# Designing a nanobody against a thioredoxin domain-containing protein

The target is a thioredoxin domain-containing protein from candidate division MSBL1.

Target sequence: MDDTVELNDKNFVEEVLEHDGPVFVDFWGSWCTACQQMEPVVTELEKKYDGEEIKIGHLNIDKNPQISSKYEIEETPTHILFENGEVVERQMGAMAKRQLEKMFQKVLDG

Starting nanobody, numbered sequentially along the chain: QVQLQESGGGLVQAGGSLRLSCAASGTTSDILAMGWYRQAPGKERELVASINIDGSTKYADSVKGRFTISRDNAKNTVYLQMNSLKPEDTAVYYCAVHRRSEEYPYSYKIYWGQGTQVTVSS

Structure prediction before any mutation:
Amino acid sequence: MDDTVELNDKNFVEEVLEHDGPVFVDFWGSWCTACQQMEPVVTELEKKYDGEEIKIGHLNIDKNPQISSKYEIEETPTHILFENGEVVERQMGAMAKRQLEKMFQKVLDG
Amino acid sequence: QVQLQESGGGLVQAGGSLRLSCAASGTTSDILAMGWYRQAPGKERELVASINIDGSTKYADSVKGRFTISRDNAKNTVYLQMNSLKPEDTAVYYCAVHRRSEEYPYSYKIYWGQGTQVTVSS
């Protein structure tokens, strides 16, 4: 069972904030070219960390104004790492695979 | 900072037409795409139509053949011609602009208008 989930305004609290363990959230936009270029990288990491103690979710900010506004998502891509309902790390803009892995390792090691 | 001014919404009978306009002002360099989204009460916000700087367009299936998006790059203005309107088209319509970020590498800033109501009566 992979832990990747499509997040939306209705399920975010249950799937992210109430989740027992770390949750990595990819905030993306339908017209974001950088998000499209990052898609293979994120997909590779989803497969690599499938079965690990990190949950991965994706939220389309165009469709989900409530959560997007709450976390002040003004740029895409934006990646936020949650743990125990709190933001642990936040990165704006496209990142290399190595930078994303550093975010994952931060919560898996700790 | 980009400001968006929408206009052209209102009340119209089914079968009628409206034309929405959205003018972008402020820091308008590097606008890469402009478009329209809509949200009806209790529904997810959805893309209606968008147009990239290269002129390519995208439409929601529910509006194909009835709506036409166009832009005037010199004025940084996008238009939505809405024909054959149906009660199902009733929603708040939001203009959206995506531009390249100057603050973060490979990042795009998203700007939203405040919305304009379109109401289609039967």
């Amino acid at each position: 069972m992979d832990d990747t989930v499509e997040l939306n305004d209705k399920n975010f609290v249950e799937e992210v904030l109430e989740h027992d363990g770390p949750v990595f959230v990819d905030f993306w936009g339908s017209w974001c070219t950088a998000c499209q270029q990052m898609e293979p990288v994120v997909t590779e990491l989803e497969k690599k960390y499938d079965g690990e103690e990190i949950k991965i979710g994706h939220l389309n900010i165009d469709k989900n104004p409530q959560i997007s506004s709450k976390y002040e998502i003004e740029e895409t891509p934006t990646h936020i790492l949650f743990e125990n309902g709190e933001v642990v790390e936040r990165q704006m803009g496209a990142m290399a695979k190595r930078q994303l892995e550093k975010m994952f390792q931060k919560v898996l090691d700790g | 900072q980009v400001q968006l001014q929408e206009s052209g919404g209102g009340l119209v009978q089914a079968g009628g037409s409206l034309r929405l306009s959205c003018a972008a002002s402020g820091t308008t360099s590097d606008i890469l795409a402009m478009g329209w989204y809509r949200q009806a009460p209790g529904k997810e916000r959805e893309l209606v139509a968008s147009i990239n700087i290269d002129g390519s367009t995208k439409y929601a299936d529910s509006v194909k053949g009835r709506f036409t998006i166009s832009r005037d790059n010199a004025k940084n203005t996008v238009y939505l011609q809405m024909n054959s309107l149906k009660p199902e088209d009733t929603a708040v319509y939001y203009c959206a602009v995506h531009r390249r970020s100057e603050e973060y590498p490979y990042s795009y800033k998203i700007y939203w208008g405040q919305g304009t109501q379109v109401t289609v009566s039967s």

All structures and outcomes here are computed predictions, and none has been measured in a laboratory.

## 1. Thr28 to Ile

The binder's Thr28, in CDR1, has no lasting contact with the target. What happens when it becomes Ile?

Prediction: Predicted affinity is essentially unchanged, and the starting design remains the running best. Ile28 does not engage the target either, so its extra hydrophobic surface probably has nothing to bury against.

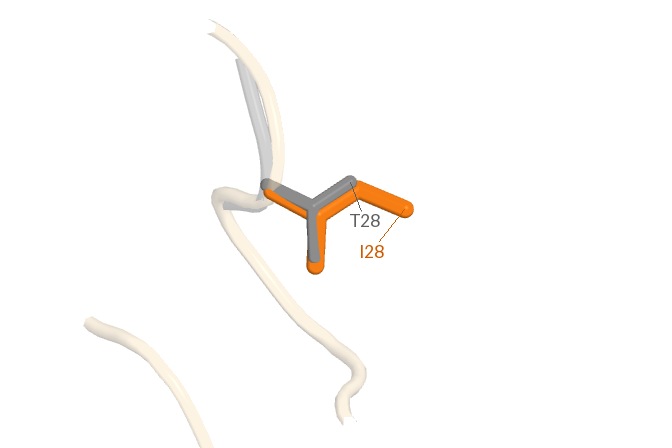
Thr28 to Ile, with the old side chain gray and the new one orange; target residues, blue in these close-ups, are too distant to appear here. Only one of the repeated predictions is pictured each time, with dashes for its possible hydrogen bonds; some don't hold up in repeat predictions, and the text doesn't count them.

## 2. Tyr108 to Val

In CDR3, Tyr108 lies against the target's Cys32, Thr33 and Ala34, and its backbone hydrogen-bonds to that of target Thr76. How does Val fare here?

Prediction: Predicted affinity rises sharply, making this the running best. Val108 keeps the Cys32 contact and the backbone bond, while binder His98 gains a hydrogen bond to target Asp62. A compact, beta-branched side chain may let the loop settle more comfortably than the large ring does.

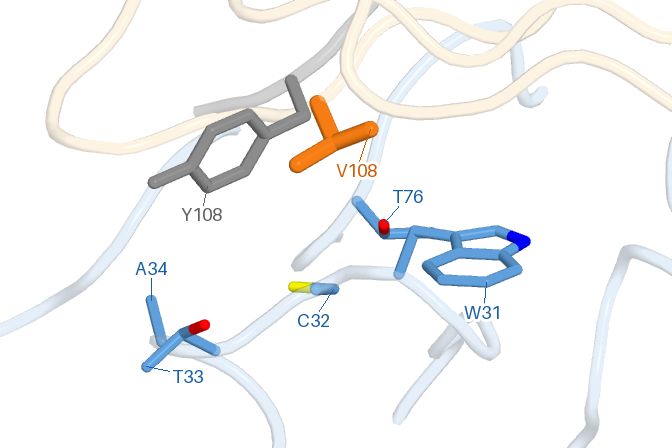
Tyr108 to Val, with target Trp31, Cys32, Thr33, Ala34 and Thr76.

## 3. Glu103 to Arg, Tyr104 to Phe, Lys109 to Arg

These CDR3 residues surround the target's Glu75: Glu103 brings a like charge close, Lys109 rests against it, and Tyr104 touches both it and target Met92. What do the three substitutions do together?

Prediction: Predicted binding holds level, and none is kept. Arg103 forms a salt bridge with Glu75, Arg109 forms one with target Glu74, and Phe104 retains the tyrosine's contacts. The charges look better matched, but exposed salt bridges may barely repay the cost of shedding water.

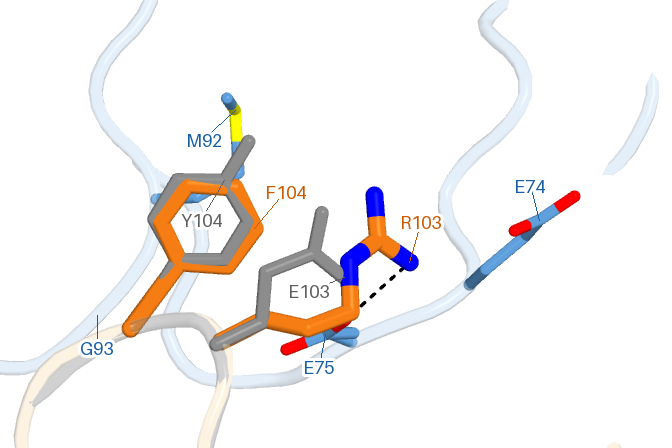
Tyr104 to Phe and Glu103 to Arg, with target Glu74, Glu75, Met92 and Gly93.

## 4. Pro105 to Phe, Tyr106 to Pro, Ser107 to Leu

Further along CDR3, Pro105 makes a backbone hydrogen bond with target Ala94, Tyr106 leans on Ala94, and Ser107 hydrogen-bonds to target Glu75. How does replacing this stretch affect the design?

Prediction: There is no clear shift in predicted affinity, so the running best stands. Phe105 makes no lasting contact, Pro106 grazes target Ala34 and Thr76, and Leu107 meets target Gly93. Binder Tyr104 loses its contacts, while binder Leu32 settles against target Trp31. The loop seems able to rearrange at little net cost.

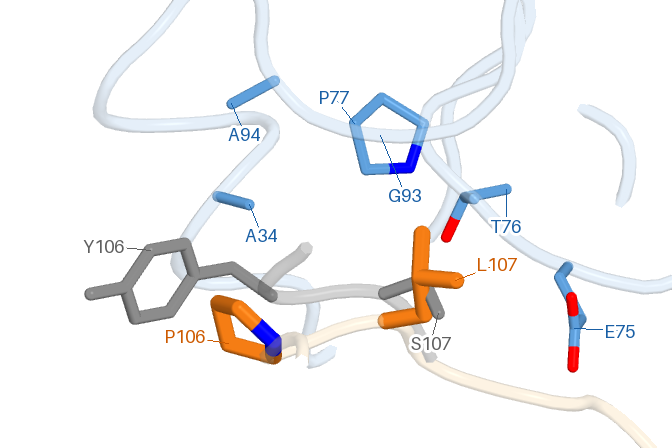
Ser107 to Leu and Tyr106 to Pro, with target Ala34, Glu75, Thr76, Pro77, Gly93 and Ala94.

## 5. His98 to Leu

His98, in CDR3, sits against the target's Trp31 and hydrogen-bonds to its Asp62. What follows from putting Leu there?

Prediction: The substitution is predicted to impair binding and is discarded. Leu98 still touches Trp31 but cannot bond to Asp62. Histidine probably suits this spot because it offers both a ring to the tryptophan and a polar partner to the carboxylate.

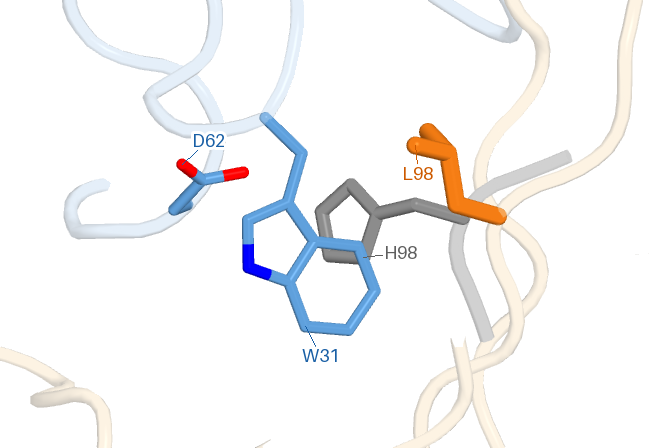
His98 to Leu, with target Trp31 and Asp62.

## 6. Ser107 to Gly, Val108 to Ala, Lys109 to Arg

In CDR3, Ser107 and Lys109 contact target Glu75, while Val108 touches target Cys32 and bonds to the backbone of target Thr76. How does this trio of substitutions perform?

Prediction: This is a poorer predicted binder, and the running best stays. Gly107 gives up the Glu75 hydrogen bond, Ala108 keeps the valine's partners, and Arg109 forms salt bridges with target Glu74 and Glu75. The loop also leaves target Ala94. Reduced packing at 108 could contribute, but this design cannot separate the effects.

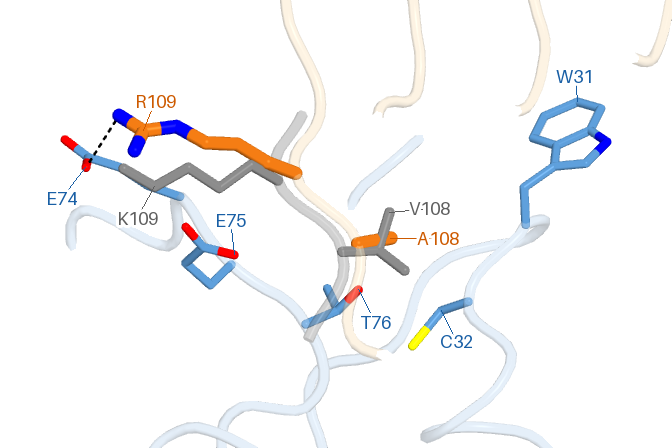
Val108 to Ala and Lys109 to Arg, with target Trp31, Cys32, Glu74, Glu75 and Thr76.

## 7. Ala33 to Gly, Ser50 to Leu, Ser101 to Tyr

The binder's Ala33 (CDR1) and Ser50 (CDR2) both touch target Trp31, and Ser101 (CDR3) just brushes target Glu75. What comes of changing all three?

Prediction: Predicted affinity falls steeply, and the design is dropped. The nanobody can no longer be placed reliably on the target, so there are no new contacts to interpret. Reshaping the space around Trp31 is a possible cause, though Tyr101 could also be responsible.

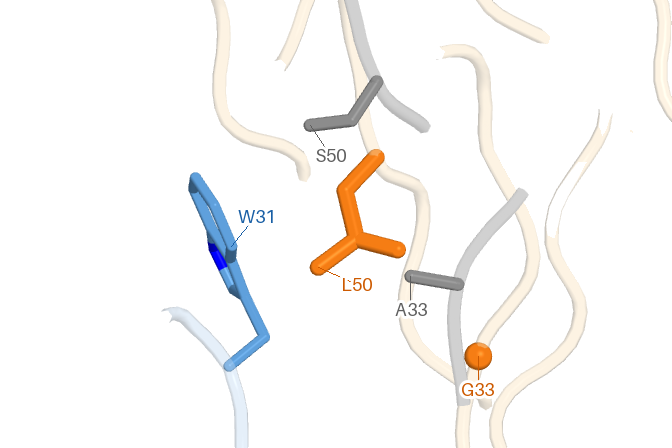
Ser50 to Leu and Ala33 to Gly, with target Trp31.

## 8. Leu32 to Thr, Tyr106 to His, Ser107 to Asn

Leu32 in CDR1 lightly touches target Trp31. In CDR3, Tyr106 rests on target Ala94 and Ser107 hydrogen-bonds to target Glu75. How do these polar replacements fare?

Prediction: Together they are predicted to impair binding severely, and none is carried forward. The modelled complex is too uncertain for contacts to explain the loss or single out a substitution.

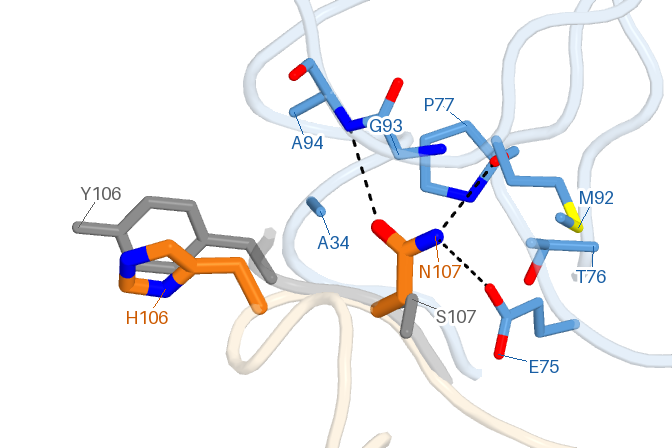
Ser107 to Asn and Tyr106 to His, with target Ala34, Glu75, Thr76, Pro77, Met92, Gly93 and Ala94.

## 9. Glu103 to Arg, Ser107 to Gly, Lys109 to Arg

Again in CDR3, Glu103 lies near the like-charged target Glu75, Ser107 hydrogen-bonds to it, and Lys109 rests against it. What does this combination do?

Prediction: It is a better predicted binder and becomes the running best, with all three substitutions kept. Arg103 has no lasting contact but removes the like-charge pairing. Gly107 skims target Ala34, Thr76 and Pro77, and Arg109 forms salt bridges with target Glu74 and Glu75. The loop leaves target Ala94, and binder Arg45 gains a hydrogen bond to the backbone of target Ile61.

Both arginines appear in design 3 without benefit, and Gly107 with Arg109 in design 6. The gain may therefore depend on combining charge matching with loop flexibility while retaining Val108.

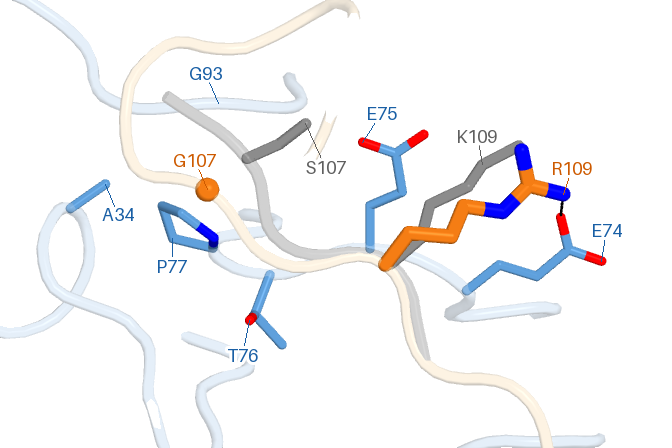
Ser107 to Gly and Lys109 to Arg, with target Ala34, Glu74, Glu75, Thr76, Pro77 and Gly93.

## 10. Val108 to Ala

Val108 touches target Cys32 and shares a backbone hydrogen bond with target Thr76. What happens when Ala is the only substitution?

Prediction: Predicted affinity falls, so Val stays. Ala108 keeps both partners, but framework Arg45 loses its hydrogen bonds to the target backbone at Ile61, Asp62 and Lys63. Alanine may fill the site too loosely to hold the nanobody in the same orientation, which could also help explain design 6.

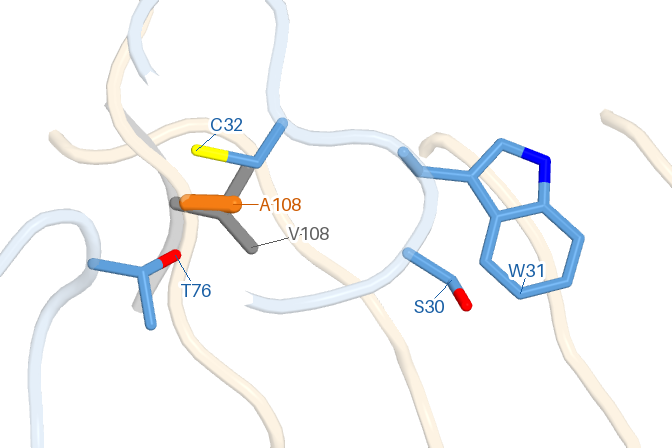
Val108 to Ala, with target Ser30, Trp31, Cys32 and Thr76.

## 11. Val108 to Gln

The running best still has Val108 against target Cys32, its backbone bonded to target Thr76. How does the longer, polar Gln compare?

Prediction: The result is a much poorer predicted binder and is set aside. Gln108 keeps those contacts and reaches target Trp31, but its amide finds no hydrogen-bond partner on the target. Binder Leu32 loses Trp31, and Arg45 loses its bond to target Ile61. An unsatisfied polar group is probably costly in this hydrophobic spot.

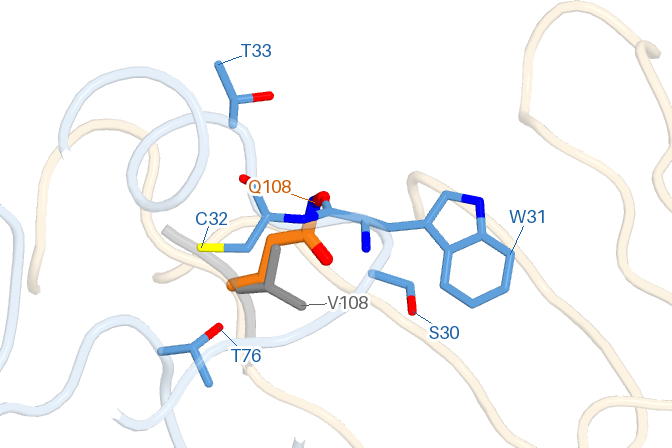
Val108 to Gln, with target Ser30, Trp31, Cys32, Thr33 and Thr76.

## 12. Leu32 to Tyr

The binder's Leu32, in CDR1, now sits against target Trp31. What does Tyr do in its place?

Prediction: A large fall in predicted affinity leaves Leu in the running best. Tyr32 hydrogen-bonds to the backbone of Trp31 instead of packing against the residue. Binder Asn52 loses its hydrogen bond to Trp31, while framework Tyr37 and Leu47 come into contact with it. The larger ring may shift how the tryptophan sits among its partners.

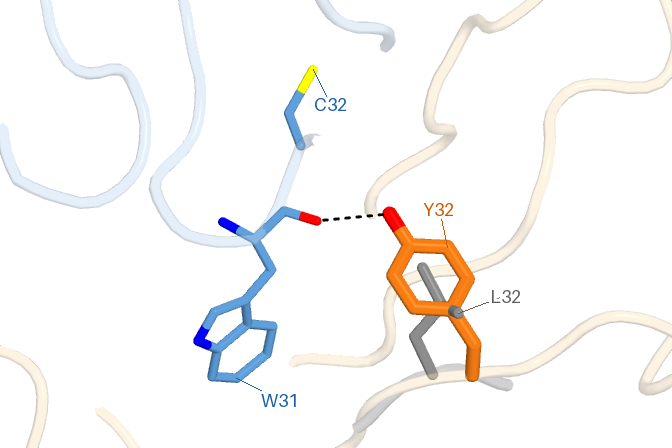
Binder Leu32 to Tyr, with target Trp31 and Cys32.

## 13. Ile110 to Phe

Ile110, in CDR3, contacts target Ile61 and makes a backbone hydrogen bond with target Glu74. What is the effect of Phe?

Prediction: Predicted binding stays about the same, and Ile is retained. Phe110 keeps both interactions and also reaches target Gly29, Asp62 and Thr76. However, binder Ser50 and Asn52 lose their contacts with target Trp31, which may offset the broader packing.

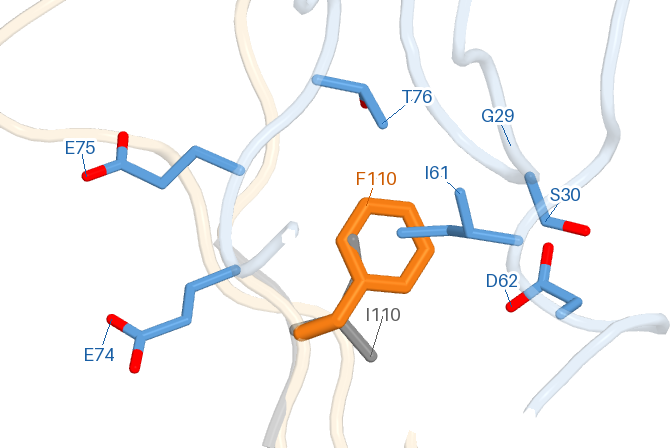
Ile110 to Phe, with target Gly29, Ser30, Ile61, Asp62, Glu74, Glu75 and Thr76.

## 14. Tyr106 to Gly

Tyr106 in CDR3 now lies against target Thr33 and Ala34 and forms backbone hydrogen bonds with both. What happens without its side chain?

Prediction: The substitution is predicted to improve binding, and this design takes over as the running best. Gly106 keeps the backbone bonds and adds another hydrogen bond to Thr33, while binder Val108 gains contact with target Trp31. Glycine probably lets the loop fit more closely against the helix that carries Thr33 and Ala34.

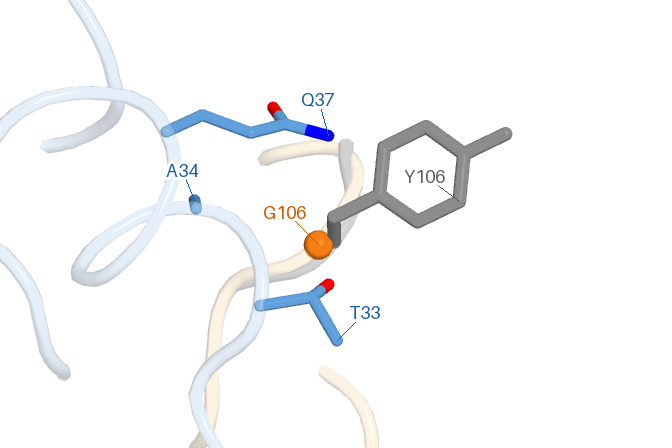
Tyr106 to Gly, with target Thr33, Ala34 and Gln37.

## 15. Ser101 to Trp, Tyr104 to Asp, Val108 to Asn

In CDR3, Ser101 hydrogen-bonds to target Glu75, Tyr104 covers target Glu75, Met92 and Gly93, and Val108 touches target Trp31 and Cys32. How does the design respond to these replacements?

Prediction: Predicted affinity falls heavily, with no dependable binding arrangement, and the running best stands. Asp104 would bring a negative charge near Glu75, Asn108 would put an amide in a hydrophobic site, and Trp101 would add considerable bulk. Any of them could contribute.

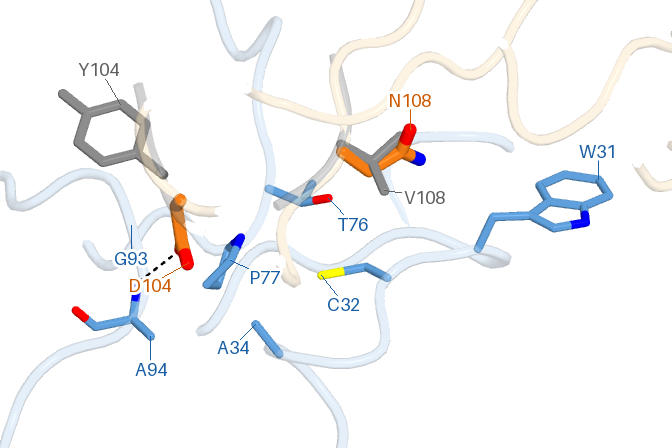
Val108 to Asn and Tyr104 to Asp, with target Trp31, Cys32, Ala34, Thr76, Pro77, Gly93 and Ala94.

## 16. Ser50 to Trp, Tyr104 to Ile, Gly106 to Thr

Ser50 in CDR2 touches target Trp31. In CDR3, Tyr104 lies over target Glu75, Met92 and Gly93, and Gly106 hydrogen-bonds to target Thr33 and Ala34. What do these substitutions bring?

Prediction: They give a far poorer predicted binder and are not kept. Trp50 still meets Trp31, Ile104 adds target Thr76, and Thr106 touches Thr33 but no longer bonds to it. Framework Glu44 loses target Lys63, and Arg45 loses its bonds to target Ile61 and Asp62. Added bulk may tilt the framework away, though no single substitution can be blamed.

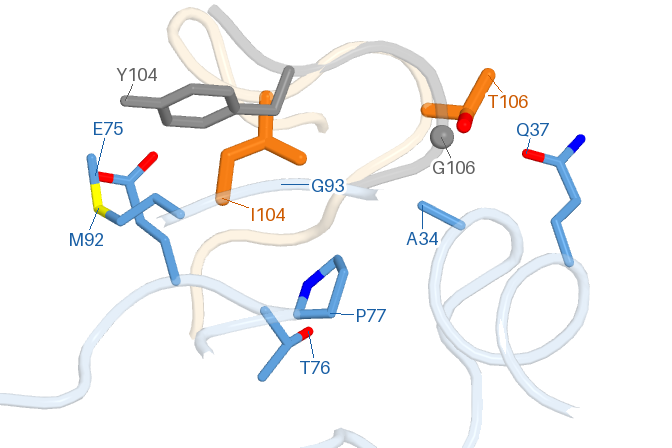
Tyr104 to Ile and Gly106 to Thr, with target Ala34, Gln37, Glu75, Thr76, Pro77, Met92 and Gly93.

## 17. Val108 to Tyr

Val108 nestles against target Trp31 and Cys32, with its backbone bonded to target Thr76. How does the original Tyr fare in the altered loop?

Prediction: Restoring Tyr is predicted to impair binding greatly, so Val remains. Tyr108 extends to target Gly29 and Ile61 and hydrogen-bonds to target Asp62, but framework Arg45 loses its bonds to the target backbone from Ile61 to Lys63. In line with design 2, the ring seems too large, gaining local contacts at the expense of the overall fit.

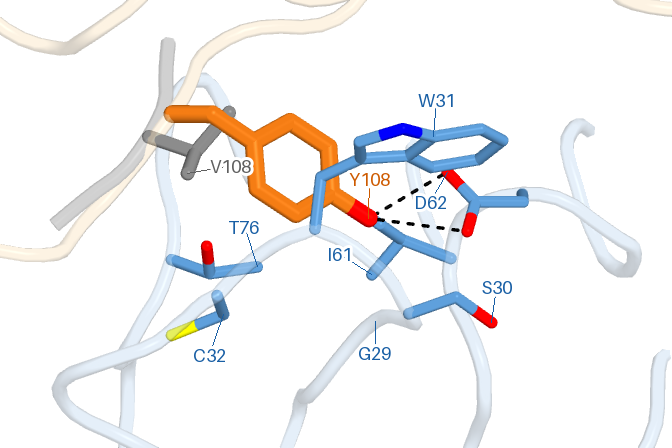
Val108 to Tyr, with target Gly29, Ser30, Trp31, Cys32, Ile61, Asp62 and Thr76.

## 18. Gly106 to Thr

Gly106 hydrogen-bonds through its backbone to target Thr33 and Ala34. What does Thr do here on its own?

Prediction: Predicted affinity falls, and Gly is retained. Thr106 touches both residues but bonds only to Ala34, and binder Val108 loses target Trp31. A side chain here probably hinders the close approach of the backbone. The loss is smaller than in design 16, suggesting that the other substitutions there add a cost.

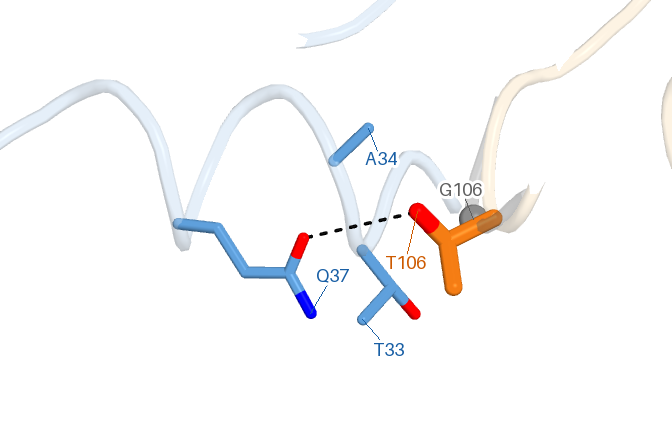
Gly106 to Thr, with target Thr33, Ala34 and Gln37.

## The overall best design

Design 14 is the best overall, a far better predicted binder than the starting nanobody, with a confidently modelled interface. It carries Glu103 to Arg, Tyr106 to Gly, Ser107 to Gly, Tyr108 to Val and Lys109 to Arg, all in CDR3.

Final sequence: QVQLQESGGGLVQAGGSLRLSCAASGTTSDILAMGWYRQAPGKERELVASINIDGSTKYADSVKGRFTISRDNAKNTVYLQMNSLKPEDTAVYYCAVHRRSERYPGGVRIYWGQGTQVTVSS

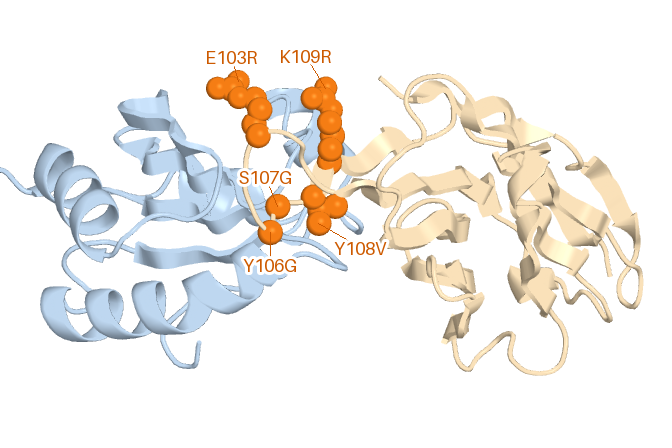
The whole final complex, with the target pale blue, the binder pale orange and side chains that differ from the start shown as orange spheres.

## What this target wants from a binder

The predictions favor a CDR3 whose backbone lies close to the target, with binder positions 106, 108 and 110 hydrogen-bonding to target Thr33 and Ala34, Thr76, and Glu74, respectively. Position 106 does best with Gly. Position 108 calls for a compact hydrophobic side chain, with Val preferred to Ala, Gln and Tyr. Position 110 accepts Ile or Phe.

Target Trp31 is surrounded by binder Leu32, Ala33, Ser50, Asn52, His98 and Val108. Leu is favored over Tyr at 32, and His, which also bonds to target Asp62, over Leu at 98. Nearby, framework Tyr37 and Trp112 contact Asp62, and Arg45 holds the target backbone from Ile61 to Lys63, a grip that loosens in several poorer predicted binders.

At the target's acidic Glu74 and Glu75, the predictions favor binder Arg109 together with Arg103 and Gly107, though only as a set. Binder Ser101 and Tyr104 complete that edge, but neither is tested alone.

The changes to avoid are a bulky, polar or undersized residue at 108, a Tyr or Thr at 106, a large ring at 32, and the loss of His98's hydrogen bond. Extra local contacts bring no predicted benefit in these designs when they disturb the hold on Trp31 or the framework's grip.